Researcher: The target is a DUF305 domain-containing protein from an unclassified Azospirillum: MVQGGSMSNSPGSQAMMGSMRKMQQSMMTQPMTGDTDHDFASLMREHHRGAVDMARAELQNGRDPELQKLARKIITGQEKEIGQLGRWLACHLAKPLQS

The starting antibody Fv, numbered sequentially along each chain, is: VH: EVQLVESGGGLVQPGGSLRLSCAASGFDEDNPYVHWVRQAPGKGLEWVASISLNSGYTYYADSVKGRFTISADTSKNTAYLQMNSLRAEDTAVYYCARTEWFEDSTSLWLLAYWGQGTLVTVSS VL: DIQMTQSPSSLSASVGDRVTITCRASQSINNQFAWYQQKPGKAPKLLIYSASNLYSGVPSRFSGSRSGTDFTLTISSLQPEDFATYYCQQENIYTVTFGQGTKVEIK

In silico complex, binder last:
């Protein structure tokens, strides 16, 4: 059964798949400190960067007005959250695990 | 109303440095982008750099990568363009521009607000 | 790189004429496209966004359209205040490119 891989050779679908791979690699390379707050902030920031890239691919290549409007809002909202997570990380050191 | 005032232009020798400032009224999280666009005498418009005041992401034209740095201080509503290793072809009026968000648009970088520009002359 | 090829580079027209200016993108950019007007010694002003939407305060004699990668600005009846240079702009997710401009002069 052919899934979307060959049917998704369009530039937009390829850009989204590339964004997903980059996001996964970036998230997997974040060191897990054991501090839940710190680990949430660092992982979620990388997740959001990938989501922004996918939404930009929709803006560049998509046709549906509802999804295009949503993609624009995803970019705007998640760029705000990337900033918030980054500022939190800059002001907080990871806490050691308690034994 | 949104107002943009550029400053810091002047005469500088090739290889020199200059820092431009763009003082803006207000910050809008839905319109977080600040842009620098330049225009050489008698020539067209050339985008130079952009920054998101939300994410801090920066974007540069290839002609200035490695030489120019865009930055911002949101507490002062001011964006900066640090220009290093200046060349004669950098001679231009430098405009600061801000975006406006439209509900019926999919564009992020609509340059609705422009300053009046500041002249940078790079000459021996 | 997305290149914007604008034509003509200049044109002469009389008040009342219908004027068209075209801009071609080197690849698909959807409607991430705008038109600007600039008068000598002044900053550019946004005219048209998303290829066909009039910016606030722009007279209805201005219109924009898209066919694939070809974009057109039309002034249906040229007025004295419309003699200016016009620039097209693409904005994709990482760059901005302007066309080289079209100077509209009085005949």
């Amino acid at each position: 059964m052919v899934q979307g891989g060959s049917m998704s050779n369009s530039p937009g679908s390829q850009a989204m798949m590339g964004s997903m791979r980059k996001m996964q690699q970036s998230m997997m390379t974040q060191p897990m400190t054991g501090d839940t707050d710190h680990d949430f902030a660092s992982l979620m920031r990388e997740h959001h960067r990938g989501a922004v890239d996918m939404a930009r691919a929709e803006l560049q290549n998509g046709r549906d007005p509802e999804l295009q409007k949503l993609a624009r809002k995803i970019i705007t909202g998640q760029e705000k959250e990337i900033g918030q997570l980054g500022r939190w990380l800059a002001c907080h050191l990871a806490k050691p695990l308690q034994s | 109303e949104v107002q943009l005032v550029e400053s810091g232009g002047g005469l500088v020798q090739p290889g020199g440095s200059l820092r431009l400032s763009c003082a803006a009224s207000g910050f809008d999280e839905d319109n977080p982008y600040v842009h620098w666009v330049r225009q050489a005498p008698g020539k067209g418009l050339e985008w130079v750099a952009s920054i998101s005041l939300n994410s801090g992401y920066t974007y540069y034209a290839d002609s200035v990568k490695g030489r120019f740095t865009i930055s911002a201080d949101t507490s002062k509503n001011t964006a900066y363009l640090q220009m290093n290793s200046l060349r004669a072809e950098d001679t231009a009026v430098y405009y600061c521009a801000r975006t406006e968000w439209f509900e019926d648009s999919t564009s992020l970088w609509l340059l609705a607000y422009w300053g009046q520009g500041t002249l940078v002359t790079v000459s021996s | 790189d997305i290149q914007m090829t604008q034509s003509p580079s200049s044109l002469s027209a009389s008040v009342g004429d219908r004027v068209t200016i075209t801009c071609r993108a080197s690849q698909s950019i959807n409607n991430q496209f705008a038109w600007y007007q600039q008068k000598p010694g002044k900053a550019p002003k946004l005219l048209i966004y998303s290829a066909s939407n009039l910016y606030s305060g722009v007279p209805s004699r201005f219109s924009g359209s898209r066919s694939g990668t070809d974009f057109t600005l039309t002034i249906s009846s040229l007025q004295p205040e419309d003699f200016a240079t016009y620039y097209c702009q693409q904005e994709n997710i990482y760059t901005v490119t302007f066309g080289q401009g079209t100077k509209v002069e009085i005949k």

Modeller: Every structure here, and every gain, loss or tie, is a computed estimate rather than a measurement.

Researcher: What happens with heavy-chain Asn54 to Asp and Trp101 to Leu?

Modeller: The pair comes out far ahead in the prediction and becomes the current lead. In CDR-H2, Asp54 keeps its packing against target Glu79 and Lys80 and forms a salt bridge with that lysine, while heavy-chain Asp30 loses its own. In CDR-H3, Leu101 only grazes target Arg72, where tryptophan packed. Either change could be responsible.

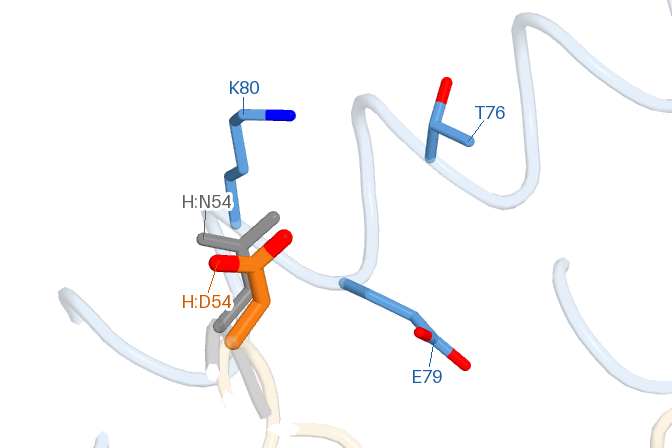
Heavy-chain Asn54 to Asp near target Thr76, Glu79 and Lys80, with the old side chain gray, the new one orange and the target blue. The close-ups each come from a single predicted structure, whose polar contacts are dashed; only those that persist from model to model count as bonds in the text.

Researcher: Next, heavy-chain Leu101 to Met and Phe102 to Trp?

Modeller: A much weaker binder is expected. Position 101 still skims target Arg72 and Thr76, and 102 keeps its backbone hydrogen bond to Arg72, so the contacts leave the drop unexplained.

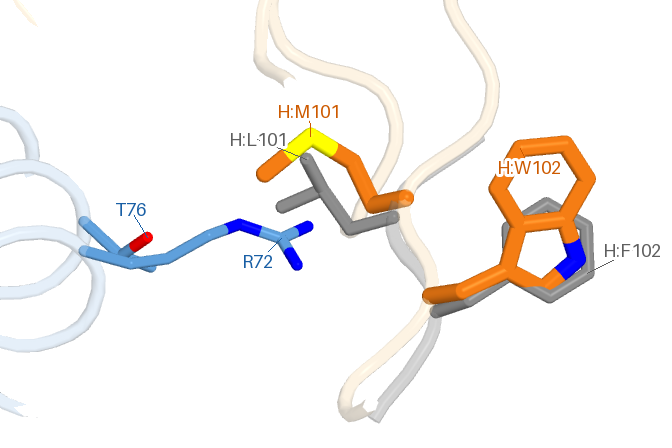
Heavy-chain Leu101 to Met and Phe102 to Trp beside target Arg72 and Thr76.

Researcher: How about heavy-chain Asp54 to Gln with light-chain Ile29 to Leu?

Modeller: That falls behind in the prediction. Neutral glutamine keeps the packing but gives up the salt bridge to target Lys80, a possible cost. Position 29, in CDR-L1, remains marginal to target Gln60.

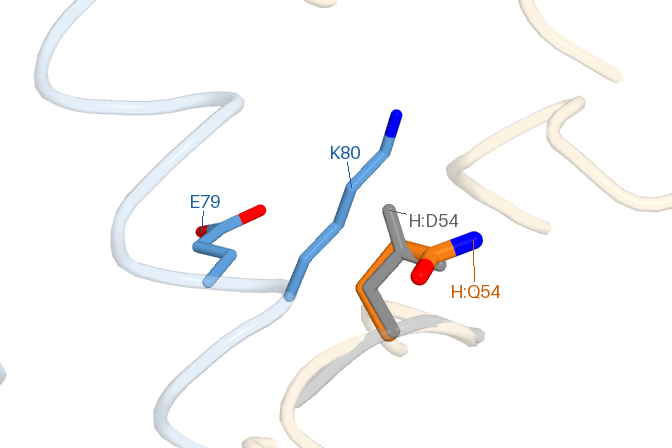
Heavy-chain Asp54 to Gln beside target Glu79 and Lys80.

Researcher: And light-chain Gln32 to Leu with Asn92 to Gly?

Modeller: This is expected to be a stronger binder, and both changes enter the current lead. Leu32 packs against target Leu59 and Gln60, where glutamine hardly reached Leu59, so matching two hydrophobic side chains plausibly helps. In CDR-L3, Gly92 surrenders asparagine's hydrogen bond and packing with Gln60.

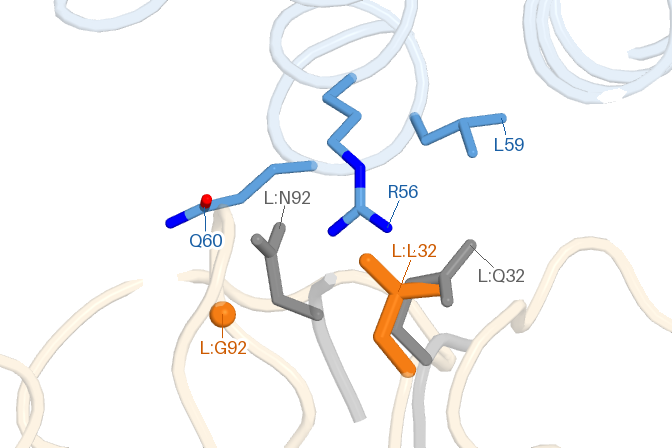
Light-chain Gln32 to Leu and Asn92 to Gly near target Arg56, Leu59 and Gln60.

Researcher: What of heavy-chain Phe102 to Leu and light-chain Ile93 to Glu?

Modeller: They come out ahead in the prediction and are carried into the current lead. Leu102 retains the backbone bond to target Arg72. Glu93 trades packing on target Arg56, Ala57 and Gln60 for a backbone hydrogen bond to Gln60, and light-chain Ser28 gains one too. These may outweigh the loss of heavy-chain Asp54's salt bridge.

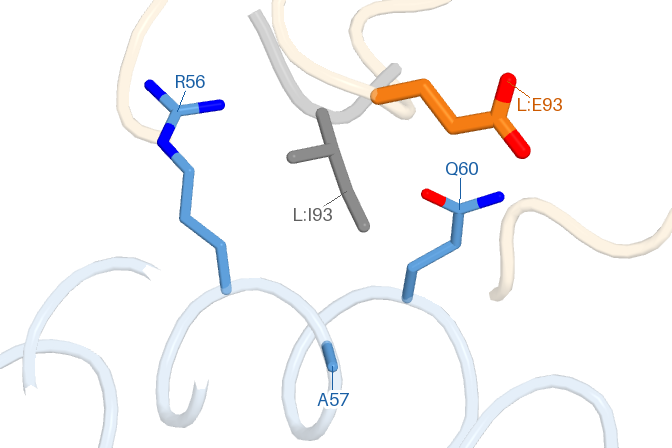
Light-chain Ile93 to Glu near target Arg56, Ala57 and Gln60.

Researcher: Suppose heavy-chain Asp54 goes to Leu and Thr106 to Asn.

Modeller: The prediction is about level, so the current lead stays. Leu54 adds target Thr76 to its packing, and Asn106 lies against target Leu59 and Gln68 as threonine did. A charge at 54 therefore seems dispensable here.

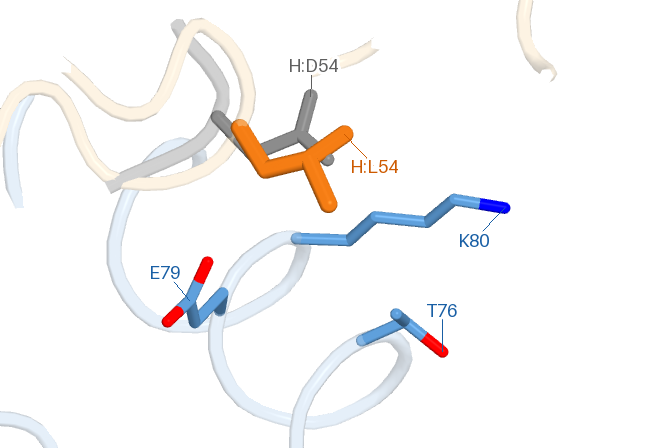
Heavy-chain Asp54 to Leu beside target Thr76, Glu79 and Lys80.

Researcher: What about heavy-chain Tyr59 to Leu with light-chain Leu32 to Phe?

Modeller: That trial lands far behind in the prediction, with no reliable placement on the target. Tyr59 had brushed target Glu79, and Leu32 had packed on target Leu59 and Gln60. Phenylalanine might crowd that spot, but there are no trustworthy new contacts to judge by.

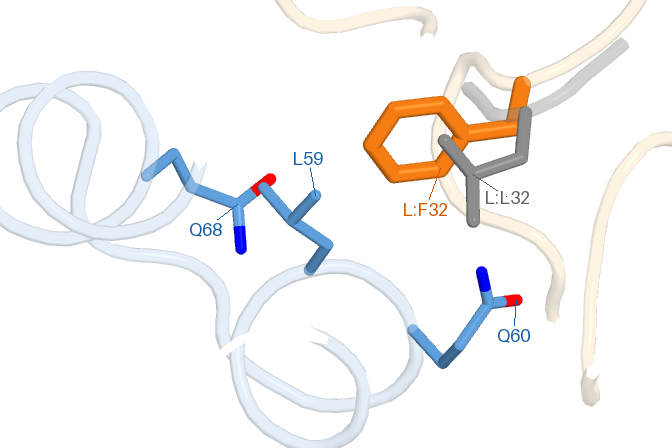
Light-chain Leu32 to Phe with target Leu59, Gln60 and Gln68.

Researcher: And heavy-chain Leu101 to Tyr with light-chain Leu32 to Asn?

Modeller: Binding is expected to be much weaker. Tyr101 packs against target Arg72, but heavy-chain Ser107 loses its backbone bond there. Small, polar Asn32 scarcely reaches target Leu59 and Gln60, and light-chain Glu93 loses its bond to Gln60. New heavy-chain bonds to target Lys80 apparently cannot compensate.

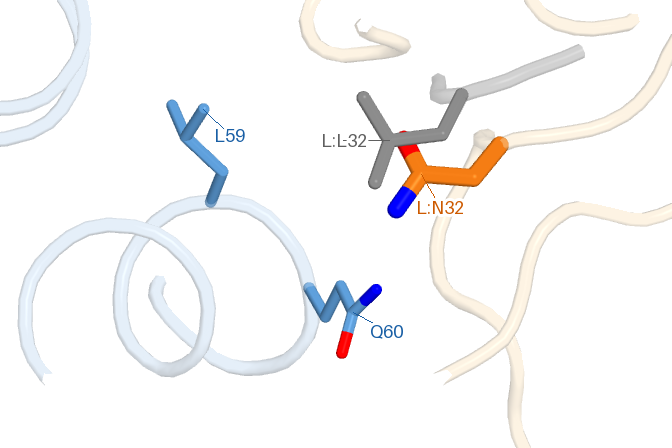
Light-chain Leu32 to Asn beside target Leu59 and Gln60.

Researcher: How do heavy-chain Tyr57 to Lys and Thr106 to Arg fare?

Modeller: They trail the current lead in the prediction. Arg106 reaches further, adding target Lys69 and a hydrogen bond to target Pro65's backbone. But Lys57 loses the ring's packing on target Arg49 and Ile82, and heavy-chain Tyr33 lets go of target Glu79. Both new positive charges may also suit their basic surroundings poorly.

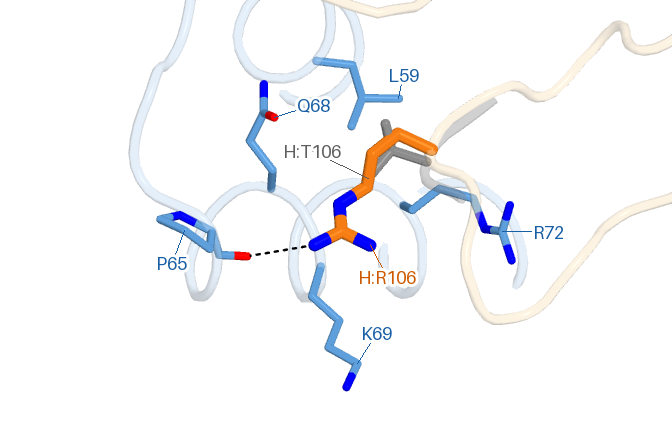
Heavy-chain Thr106 to Arg among target Leu59, Pro65, Gln68, Lys69 and Arg72.

Researcher: What about heavy-chain Thr106 to Gln and Trp109 to Glu?

Modeller: A weaker binder is expected. Gln106 extends its packing to target Lys69 and Arg72, and Glu109 forms a salt bridge with target Arg56, which tryptophan only grazed. However, light-chain Ser28 and Glu93 lose their bonds to target Gln60 as nearby contacts rearrange, possibly offsetting those gains.

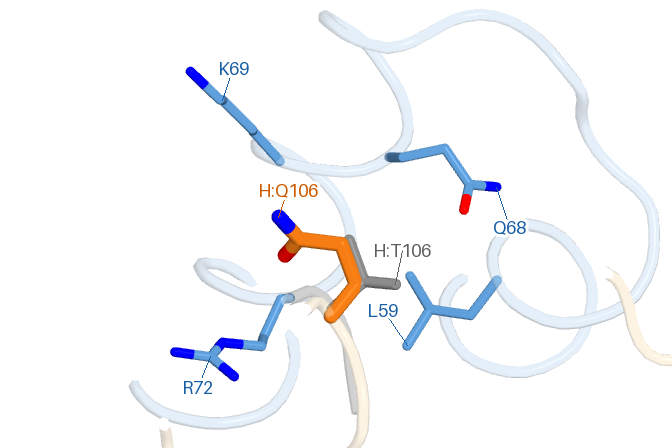
Heavy-chain Thr106 to Gln among target Leu59, Gln68, Lys69 and Arg72.

Researcher: Then heavy-chain Tyr57 to Phe with light-chain Gly92 to Pro?

Modeller: The prediction puts this behind. Phe57 still packs on target Arg49 and Ile82, and Pro92 sits closer against target Gln60 than glycine did. The contacts offer no explanation, though the missing hydroxyl or proline's rigid backbone could matter.

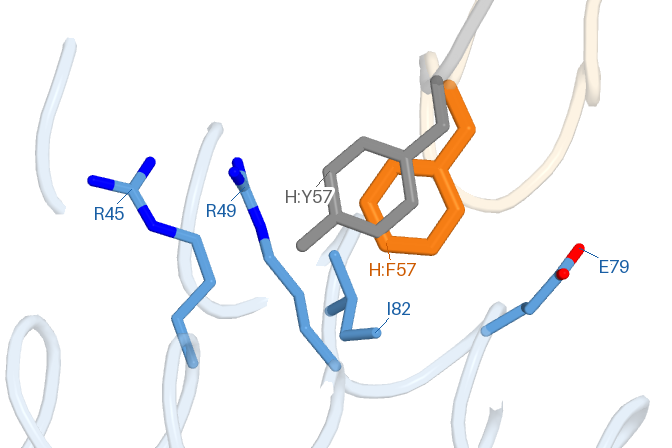
Heavy-chain Tyr57 to Phe near target Arg45, Arg49, Glu79 and Ile82.

Researcher: And heavy-chain Ser52 to Gly with Tyr59 to Phe?

Modeller: This comes out far behind in the prediction. Each change removes a hydroxyl near target Glu79: Ser52's hydrogen bond disappears, as does Tyr59's faint contact. Heavy-chain Tyr33 also stops packing there. That carboxylate seems to need its hydrogen-bond donors.

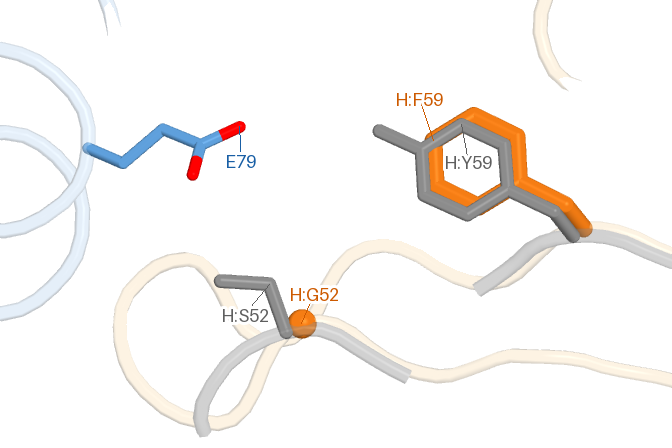
Heavy-chain Ser52 to Gly and Tyr59 to Phe beside target Glu79.

Researcher: What follows from heavy-chain Ser107 to Tyr and light-chain Ile29 to Gln?

Modeller: The expected result is a far weaker binder. Tyr107 keeps the backbone bond to target Arg72, while Gln29 loses isoleucine's slight touch on target Gln60. Despite new bonds nearby, light-chain Asn30 releases the backbone of target Leu59 and Gly62, suggesting that CDR-L1 is unseated.

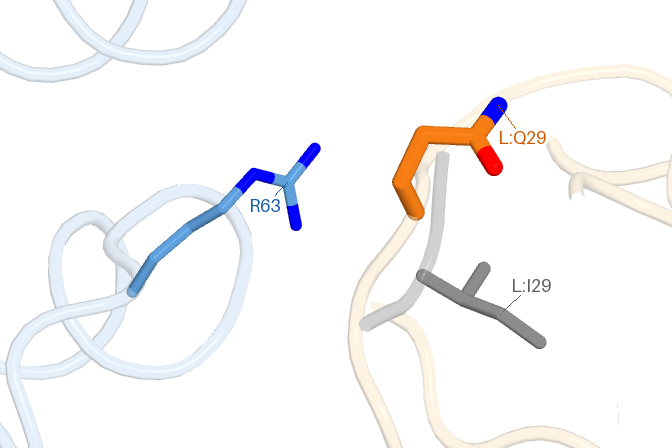
Light-chain Ile29 to Gln near target Arg63, with the old binder laid onto the new pose.

Researcher: How about heavy-chain Tyr59 to Thr and Thr106 to Ser?

Modeller: They finish far behind in the prediction. Both side chains shrink: Thr59 has no lasting target contact, and Ser106 merely brushes target Leu59 and Gln68, where threonine packed. Losing threonine's methyl may loosen the fit, though Tyr59 could matter more than its light contact suggests.

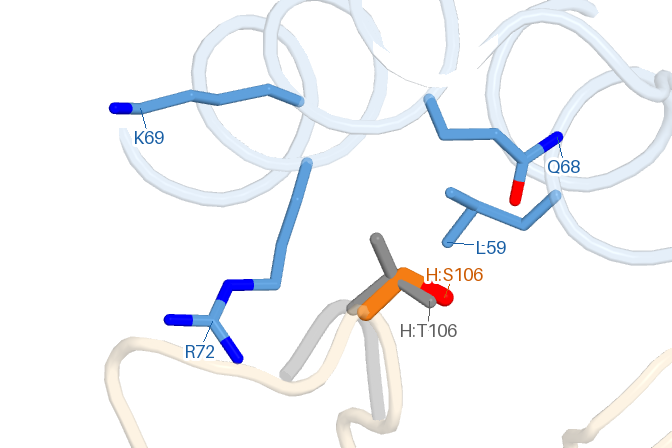
Heavy-chain Thr106 to Ser near target Leu59, Gln68, Lys69 and Arg72.

Researcher: What if heavy-chain Leu101 returns to Trp and light-chain Gly92 to Asn?

Modeller: Much weaker binding is expected. Trp101 regains packing on target Arg72 and Asn92 its hydrogen bond to target Gln60, yet heavy-chain Ser107 and light-chain Glu93 lose backbone bonds to those same residues. Tyr101 came with the same losses, so a large ring here may disturb the fit.

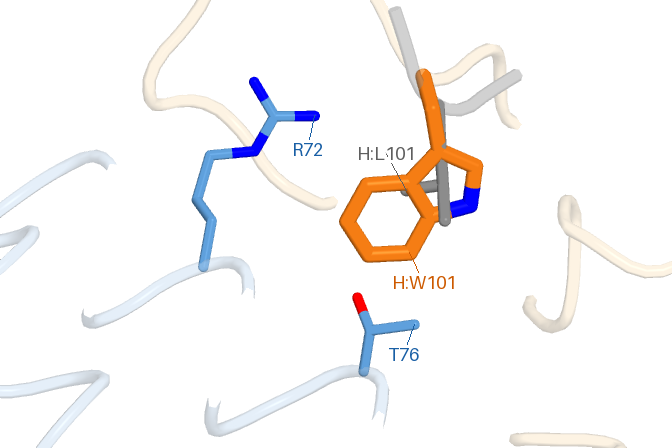
Heavy-chain Leu101 to Trp beside target Arg72 and Thr76.

Researcher: And heavy-chain Leu102 to Glu with light-chain Gln27 to Leu?

Modeller: It is roughly a tie in the prediction, and neither change is kept. Position 102 holds target Arg72 through a backbone bond, which may explain the tolerance, and 27 stays at the fringe of target Gln60.

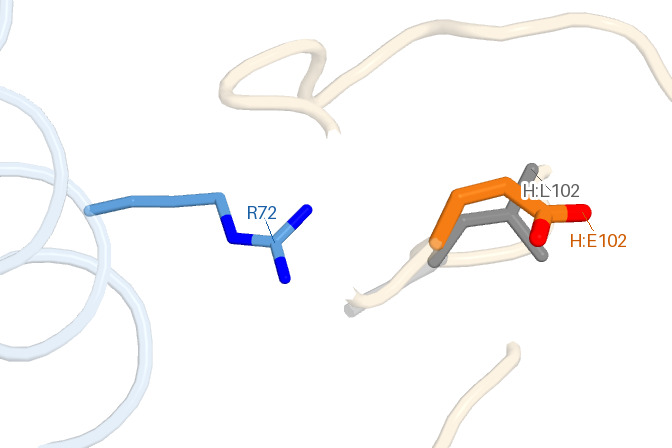
Heavy-chain Leu102 to Glu beside target Arg72.

Researcher: What about heavy-chain Ser105 to Lys and light-chain Asn30 to Ser?

Modeller: The pair drops far behind in the prediction, and no dependable pose emerges. Ser105 had a backbone bond to target Arg72, which lysine might repel. Asn30 had bonded to the backbone of target Leu59, Gln60 and Gly62, a span serine may be too short to cover.

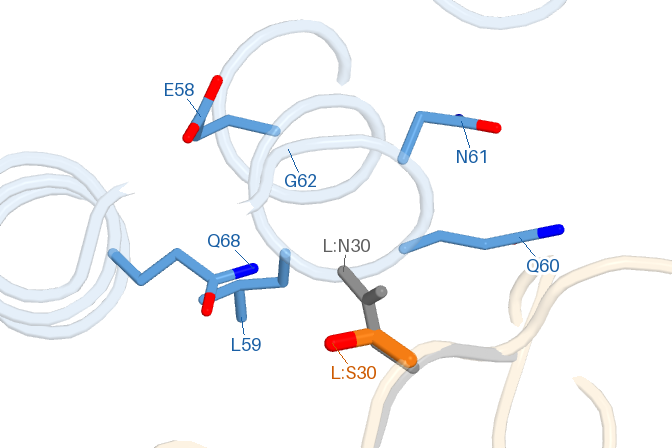
Light-chain Asn30 to Ser near target Leu59, Gln60 and Gly62.

Researcher: Which design is best overall?

Modeller: The current lead, far ahead of the start in the prediction. It carries heavy-chain Asp54, Leu101 and Leu102 with light-chain Leu32, Gly92 and Glu93: VH: EVQLVESGGGLVQPGGSLRLSCAASGFDEDNPYVHWVRQAPGKGLEWVASISLDSGYTYYADSVKGRFTISADTSKNTAYLQMNSLRAEDTAVYYCARTELLEDSTSLWLLAYWGQGTLVTVSS VL: DIQMTQSPSSLSASVGDRVTITCRASQSINNLFAWYQQKPGKAPKLLIYSASNLYSGVPSRFSGSRSGTDFTLTISSLQPEDFATYYCQQEGEYTVTFGQGTKVEIK

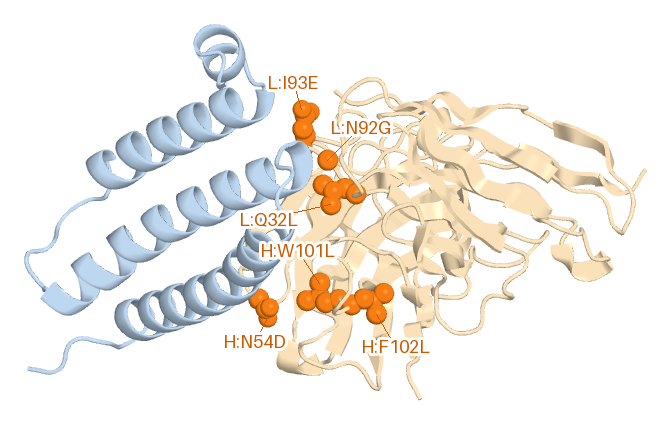
The final complex, with the target pale blue, the binder pale orange and side chains that differ from the start as orange spheres.

Researcher: What does this target want from a binder?

Modeller: The changes come in pairs, so individual preferences are inferences, but the predictions favor three anchors. Target Glu79 takes hydroxyls from heavy-chain Tyr33 and Ser52, with Tyr57 packing nearby on target Arg49 and Ile82. Target Arg72 takes backbone bonds from heavy-chain 102, 105 and 107, with hydrophobic Leu108 against it. The target's Leu59 to Gly62 stretch suits light-chain Asn30's amide, Leu32's aliphatic side chain and backbone bonds from Ser28 and Glu93.

The predictions also favor leucine at heavy-chain 101, a medium-sized side chain at 106, tyrosine at 59 and glycine at light-chain 92. They weigh against large rings at heavy-chain 101, added positive charges near the target's basic residues, lost hydroxyls around target Glu79, and extra contacts that come at the expense of the backbone hydrogen bonds.